# Nanobody recognition of a DUF995 domain-containing protein

An arginine, long and positively charged, stood out on a surface built largely of strands. That surface belonged to the target, a DUF995 domain-containing protein from Hyphomicrobiales, against which variants of a 119-residue nanobody were ranked. All structures and binding outcomes were predictions, unsupported by experiment.

Target sequence: MTILTKDMLAIIMIGTTHVVDMGGKSAFVHYETADRAHMLLPDGTRFHGLWTLQDDGYKVEWQDGPTGSWKLDHAPGAIDYVDATGIVRGRISRIDFGDPESLAA

Starting nanobody: EVQLVESGGGVVQPGRSLRLSCAASGFTLSKNLMSWVRQAPGKGLEWIGDIWTKGFTNYNPSLKSLVTISRDDSTNTLYLQMNSLRAEDTAIYYCAKFYEVNGKTTILWGKGTLVTVSS

Here is the predicted structure of the unmutated complex.
């Protein structure tokens, strides 16, 4: 179990799309650049926002949406999104290079 | 000032349903990510679920079939509907709001409402 640090986060986030399992349904989060992000929730809701790398996590400010700080916790077979209280809020099921869902439109 | 006040707890028989309320003041619920969390006696915090600004709900997989989160924007009130209650659902239930203070994310907790599931 390892909280991913800034260098590792930059590698797996910038230019990728995280597919997040939410109770058997998928959300998609695309980190277009080092500071722009886009999200598609399972119900079709979309967000666009800004994100910033931190030492062992990142902060996301969704336009017309929430602002939050997150960490990624790596374990065998899993990467989990962990909130500021240490609670797991979601699990990455897949990381895709690029923007296959066209979220940056 | 920002406040969260939970209510609706009490003693309830197993198998029954209960709806908890969280009255918010000083901010607009629909513009914030809101969460329900609980703490059973002698245990750590357990996330129940959240509701996002545009209404999307996400739940702890172990509780998904038992709970529903909703909100009433006209009364600025967050709800937790719990069904098929079991003794292990005995806990203090809290609503929570994320906010930022001095560049750090902080969580505002209500004072909690106790639910006791007992025959």

Numbering ran sequentially along each chain, without an antibody scheme. Residues belong to the binder unless labelled as the target's.

## 1. I107E

I107 lay in CDR3, with no assignable contacts because the starting design lacked a reliable pose. With I107E, predicted affinity rose, and the variant became the running best.

E107 formed a salt bridge with target R89 and rested against target T85. The charge pairing probably helped settle the binder, despite the like charge of target D83 nearby.

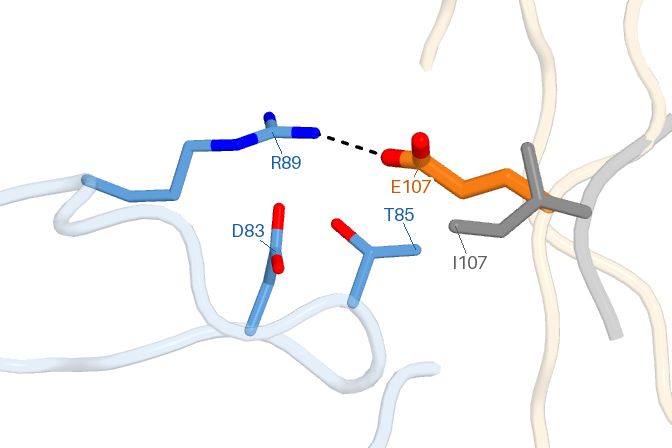
I107E beside target D83, T85 and R89, with the old side chain gray, the new one orange and target residues blue. In every panel, a dashed line is a polar contact in that particular model; the text follows the consensus of the predictions, so the two can differ.

## 2. L33P+F98N

L33 in CDR1 had packed against target P66, and F98 in CDR3 against target W70 and D83. Relative to the running best, L33P+F98N made the modelled interaction far weaker.

No dependable pose remained. Proline may have distorted CDR1, or asparagine may have been a poor substitute for the aromatic ring.

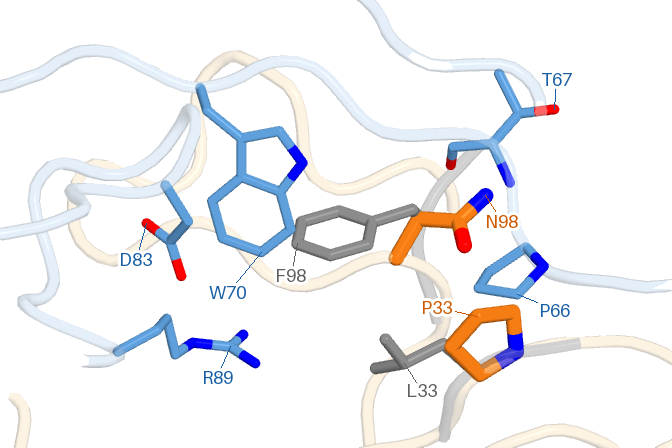
L33P+F98N laid onto the earlier pose, with target P66, W70 and D83.

## 3. K31N+T105Y

K31 in CDR1 had grazed target G65, while T105 in CDR3 had lain against target S69 and hydrogen-bonded to it. The variant was predicted to engage the target much less strongly than the running best did.

It could not be placed reliably. A bulky tyrosine may not have fitted where threonine had, although K31N could also have contributed.

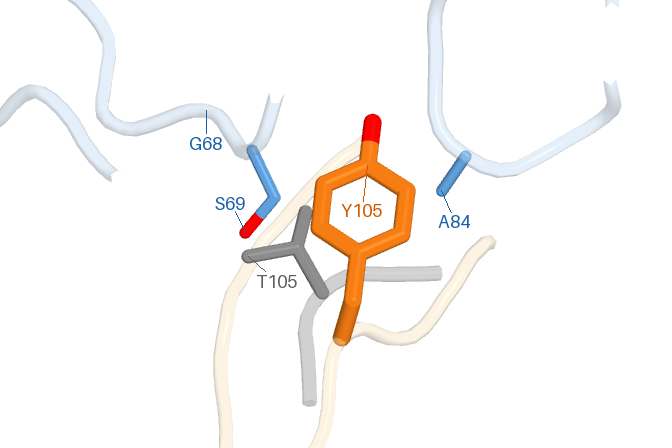
T105Y with target G68, S69 and A84.

## 4. K31H+S35Q

Both mutations fell in CDR1, where K31 had brushed target G65 and S35 had hydrogen-bonded to target R89. The computation gave far weaker binding.

The complex had no settled geometry. Glutamine was perhaps too long to reproduce serine's bond, but its effect was not separated from the histidine's.

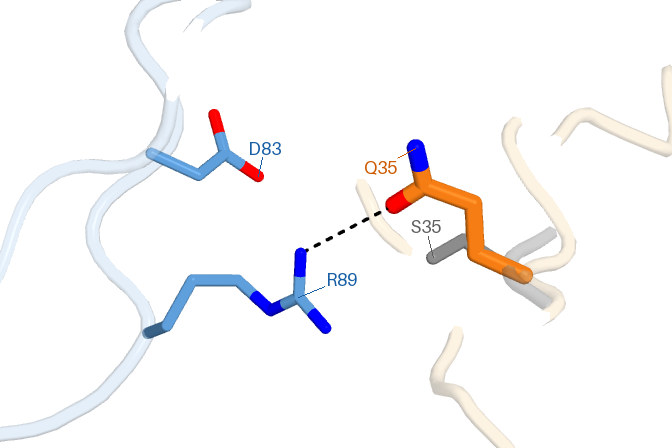
S35Q with target D83 and R89.

## 5. T57I+E107M

T57 in CDR2 had made no steady contact, while E107 had paired with target R89 and touched target T85, close to target D83. In a word, the prediction was better, and both mutations were carried forward.

M107 kept the packing on target T85, and I57 found no lasting partner. Framework L45 gained contact with target I87, and F98 with target G68, while T53 and K54 lost hydrogen bonds to the backbone of target D64 and R46, respectively. Relief of repulsion from target D83 may have outweighed the lost salt bridge, though neither mutation was tested alone.

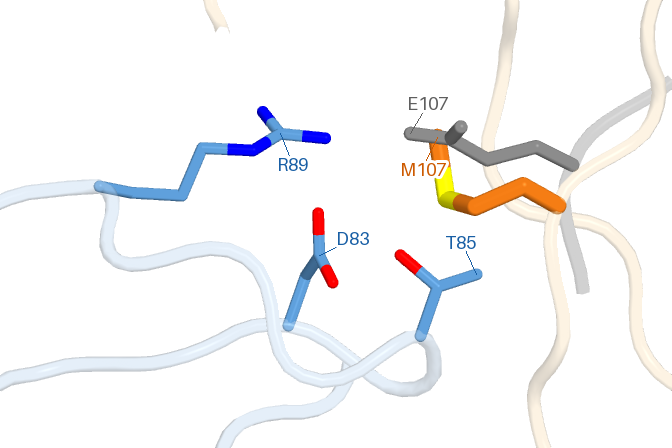
E107M with target D83, T85 and R89.

## 6. D50A+T106S

D50 in CDR2 had formed a salt bridge with target R89, and T106 in CDR3 had just reached target A84. When the binder carried D50A+T106S, its expected affinity fell sharply.

No credible pose emerged. Removing the arginine's remaining salt-bridge partner on the binder seemed a likelier cause than trimming a methyl group from T106.

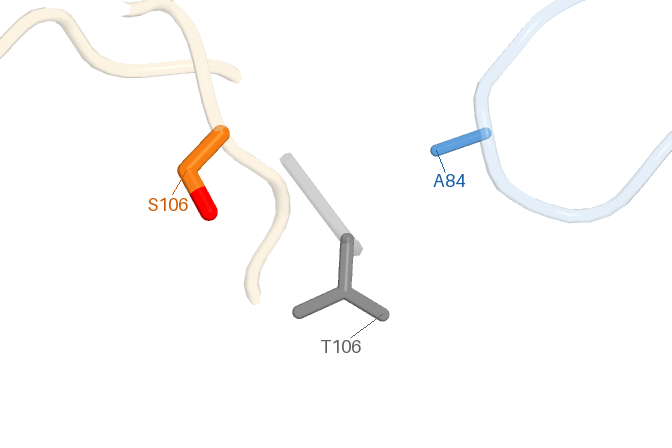
T106S laid onto the earlier pose, with target A84.

## 7. L33E+N102G

L33 had rested on target P66, whereas N102 in CDR3 had held no consistent contact. Compared with the running best, the pair greatly weakened the predicted interaction.

The binder's placement became uncertain. A carboxylate would plausibly be ill suited to the nonpolar proline ring, and glycine might also have loosened CDR3.

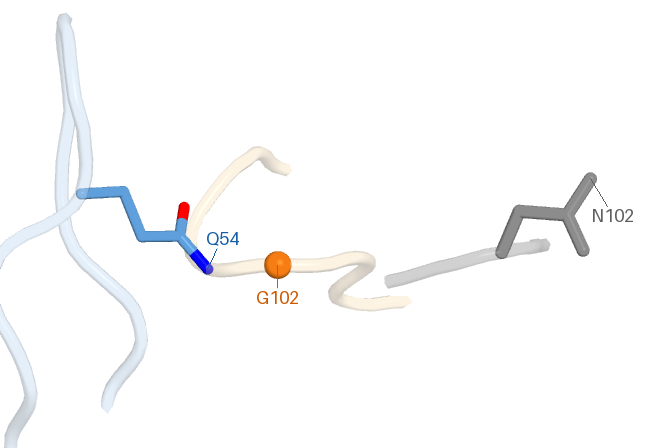
N102G laid onto the earlier pose, with target Q54.

## 8. F56L+T105I

F56 in CDR2 had nestled among target M22, L41, P42 and D43, and T105 had hydrogen-bonded to target S69. As modelled, this variant held the target far less strongly than the running best did.

It yielded no trustworthy pose. Leucine lacked the ring's broad face and isoleucine lacked the hydroxyl, and either loss might have been responsible.

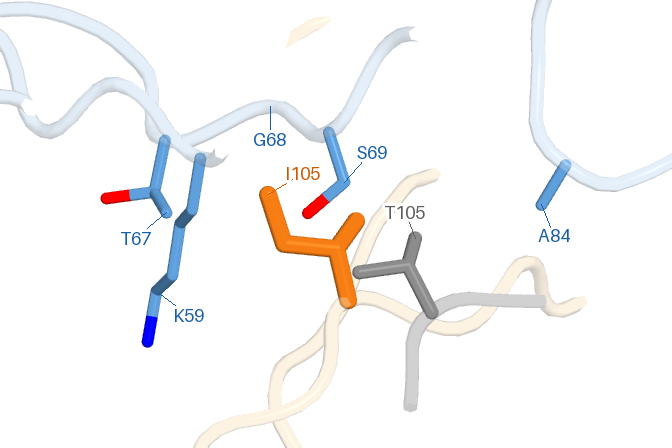
T105I laid onto the earlier pose, with target K59, G68 and S69.

## 9. N32E+I57T

Neither N32 in CDR1 nor I57 in CDR2 had touched the target steadily, and I57T restored the starting residue. The predicted verdict was better, making this the running best.

E32 lightly touched target P66, T57 still had no regular partner, and L33 gained packing against target W70. A small adjustment of CDR1 may have helped, but the contacts did not establish which mutation mattered.

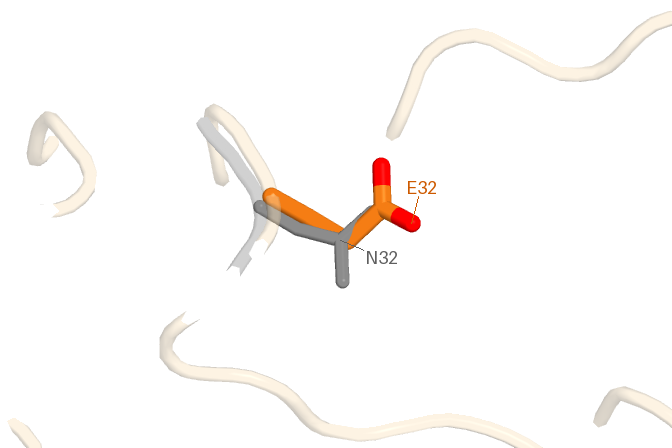
N32E, with no target residue close enough to be drawn.

## 10. N58M+K104N

N58 in CDR2 had leaned on target M22, while K104 in CDR3 had made no persistent contact. With these mutations, computed affinity dropped steeply.

M58 still met target M22, and N104 remained unengaged. However, L33 lost target W70, and M107 lost a contact it had by then made with target A84. Contacts at the mutated positions did not explain so large a decline.

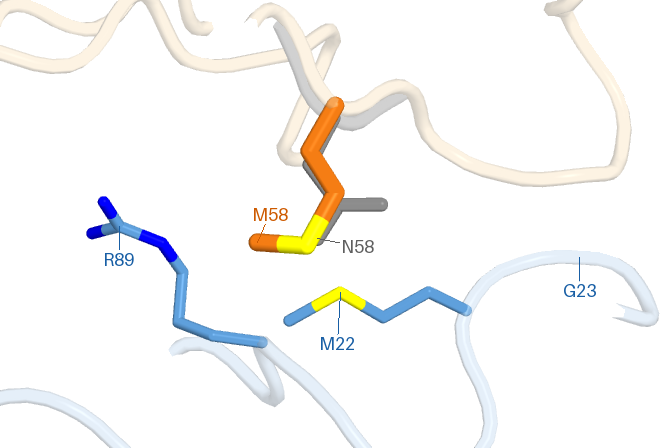
N58M with target M22, G23 and R89.

## 11. F98K

In the running best, F98 had spread across target G68, S69, W70 and D83. F98K made the predicted interaction much weaker.

No reliable pose survived this single mutation. Lysine presumably could not replace the flat ring's packing, even with target D83 available as an opposite charge.

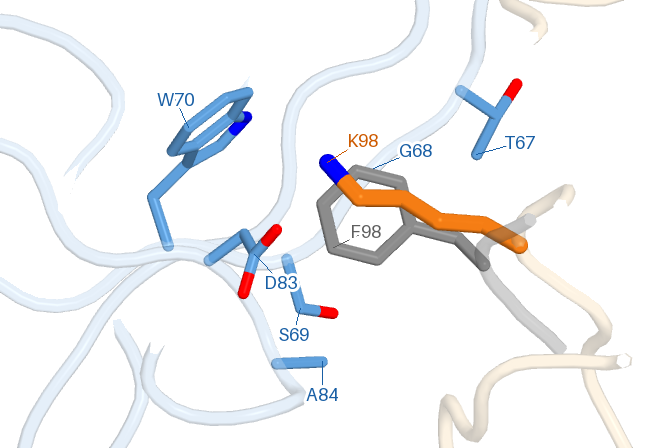
F98K with target G68, S69, W70 and D83.

## 12. N58S+F98R

N58 had contacted target M22, and F98 had covered the patch around target W70. This variant was computed to engage the target far more weakly than the running best did.

S58 only skimmed target M22, while R98 packed against target W70 but brought positive charge near target R89. T53 and K54 regained their hydrogen bonds to the target backbone, yet L33, T53 and M107 lost packing on target W70, P66 and A84, respectively. Repulsion and poorer packing probably outweighed the recovered bonds, with each mutation's share unresolved.

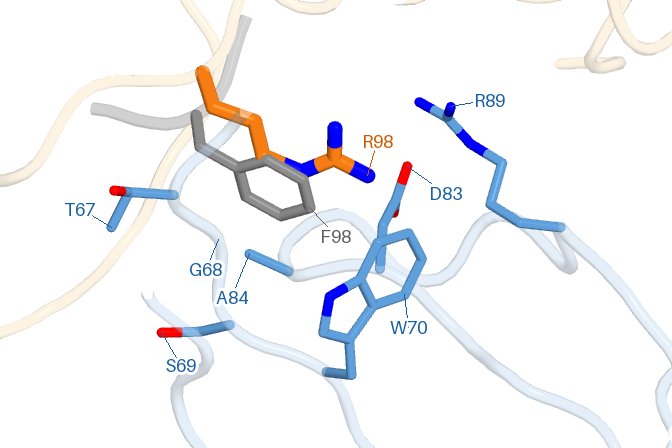
F98R with target W70, D83 and R89.

## 13. T28A+M107Y

T28 in CDR1 had lacked a steady partner, and M107 had lain across target A84 and T85. The calculation returned weaker binding.

A28 likewise made no lasting contact. Y107 hydrogen-bonded to target D83 and R89 and packed against target D83 and T85, so the contacts offered no clear explanation. The rigid ring may have fitted less comfortably than methionine, or T28A may have acted indirectly.

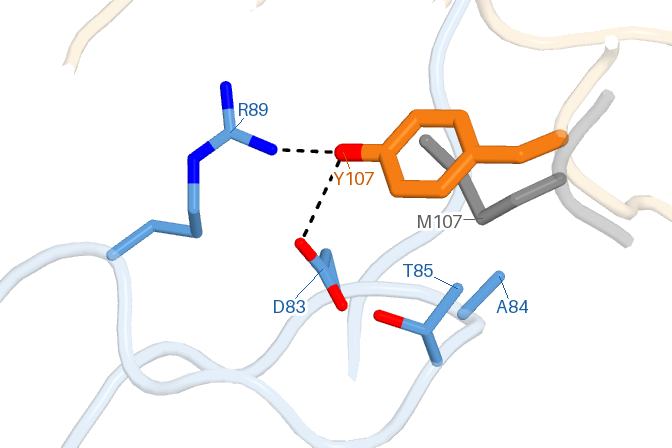
M107Y with target D83, A84, T85 and R89.

## 14. F98D

Aspartate replaced the ring that had covered target G68, S69, W70 and D83. Put in one word, the predicted result was worse.

D98 hydrogen-bonded to the backbone of target S69 but retained none of the packing. The penalty was milder than for lysine, yet losses with both charges suggested that this position needed nonpolar surface.

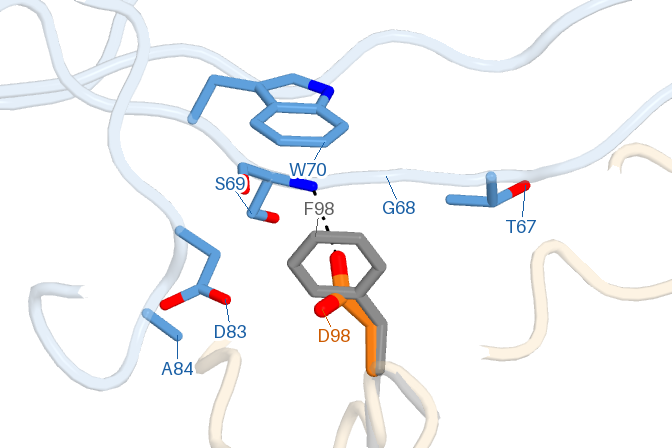
F98D with target G68, S69, W70 and D83.

## 15. K54Y+F56M

Within CDR2, K54 had lain along target T45 and F47, and F56 against target M22, L41, P42 and D43. Once the binder carried K54Y+F56M, its modelled affinity fell a long way.

The variant had no well-defined pose. Tyrosine may have crowded the loop, or methionine may have filled the phenylalanine's place poorly.

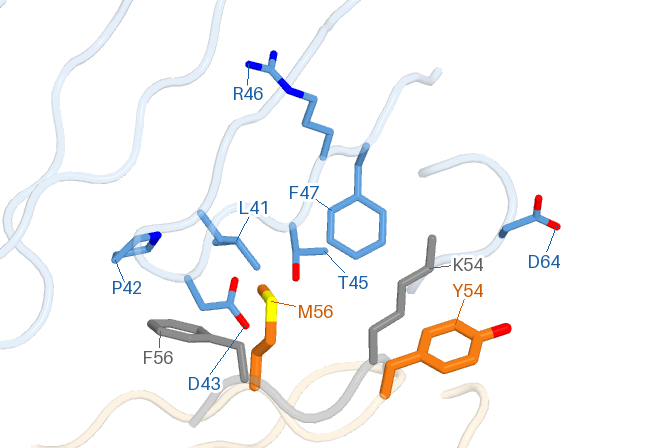
K54Y+F56M laid onto the earlier pose, with target L41, P42, D43, T45 and F47.

## 16. F56R+F98Y

F56 had occupied the patch around target L41, and F98 the one around target W70. Against the running best, these mutations left the predicted interaction far weaker.

No convincing placement was found. Arginine probably suited the largely nonpolar patch badly, so whether position 98 could tolerate an added hydroxyl remained open.

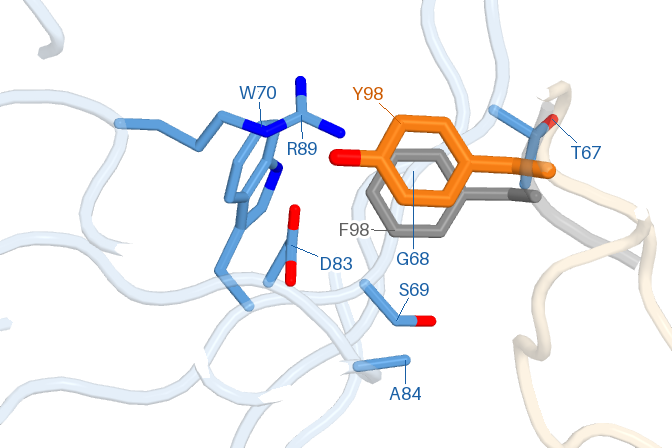
F98Y laid onto the earlier pose, with target S69, W70, D83 and R89.

## The best design and what the target favored

Variant 9 ranked best overall, with a confidently modelled interface and far better predicted binding than the start. Its net mutations were N32E+I107M.

Final nanobody: EVQLVESGGGVVQPGRSLRLSCAASGFTLSKELMSWVRQAPGKGLEWIGDIWTKGFTNYNPSLKSLVTISRDDSTNTLYLQMNSLRAEDTAIYYCAKFYEVNGKTTMLWGKGTLVTVSS

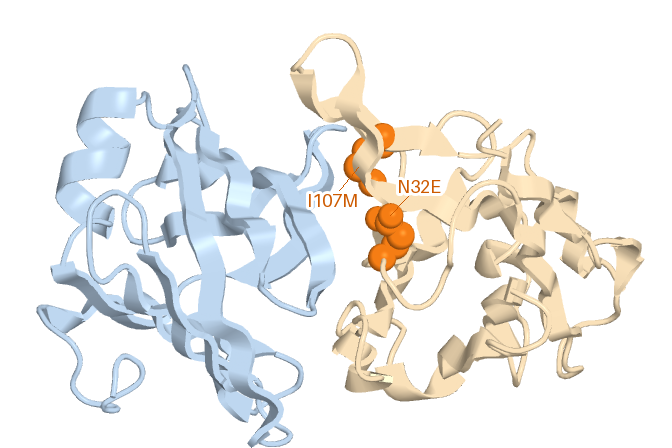
The whole final complex, with the target pale blue, the binder pale orange and the side chains of N32E+I107M as orange spheres.

The predictions favored aromatic packing on two patches. F98 covered the region around target W70, supported by L33 on target P66 and W70. In CDR2, F56 covered target M22 and L41 through D43, while W52, never varied, met target M39, L41, F47 and P66. Position 107 appeared to suit a flexible, uncharged side chain over target A84 and T85, and framework L45, W47 and W109 extended the packing along target T85, I87 and R89.

The favored polar contacts came from an acidic D50 and a small S35 at target R89, and from the hydroxyl-bearing T105 at target S69. E100 added an untested salt bridge to target K59.

The clearest thing to avoid was charge in place of F98. Paired mutations argued less directly against replacing F56, putting proline or charge at position 33, neutralizing D50, or enlarging S35 and T105. Added hydrogen bonds did not make up for lost packing in these predictions.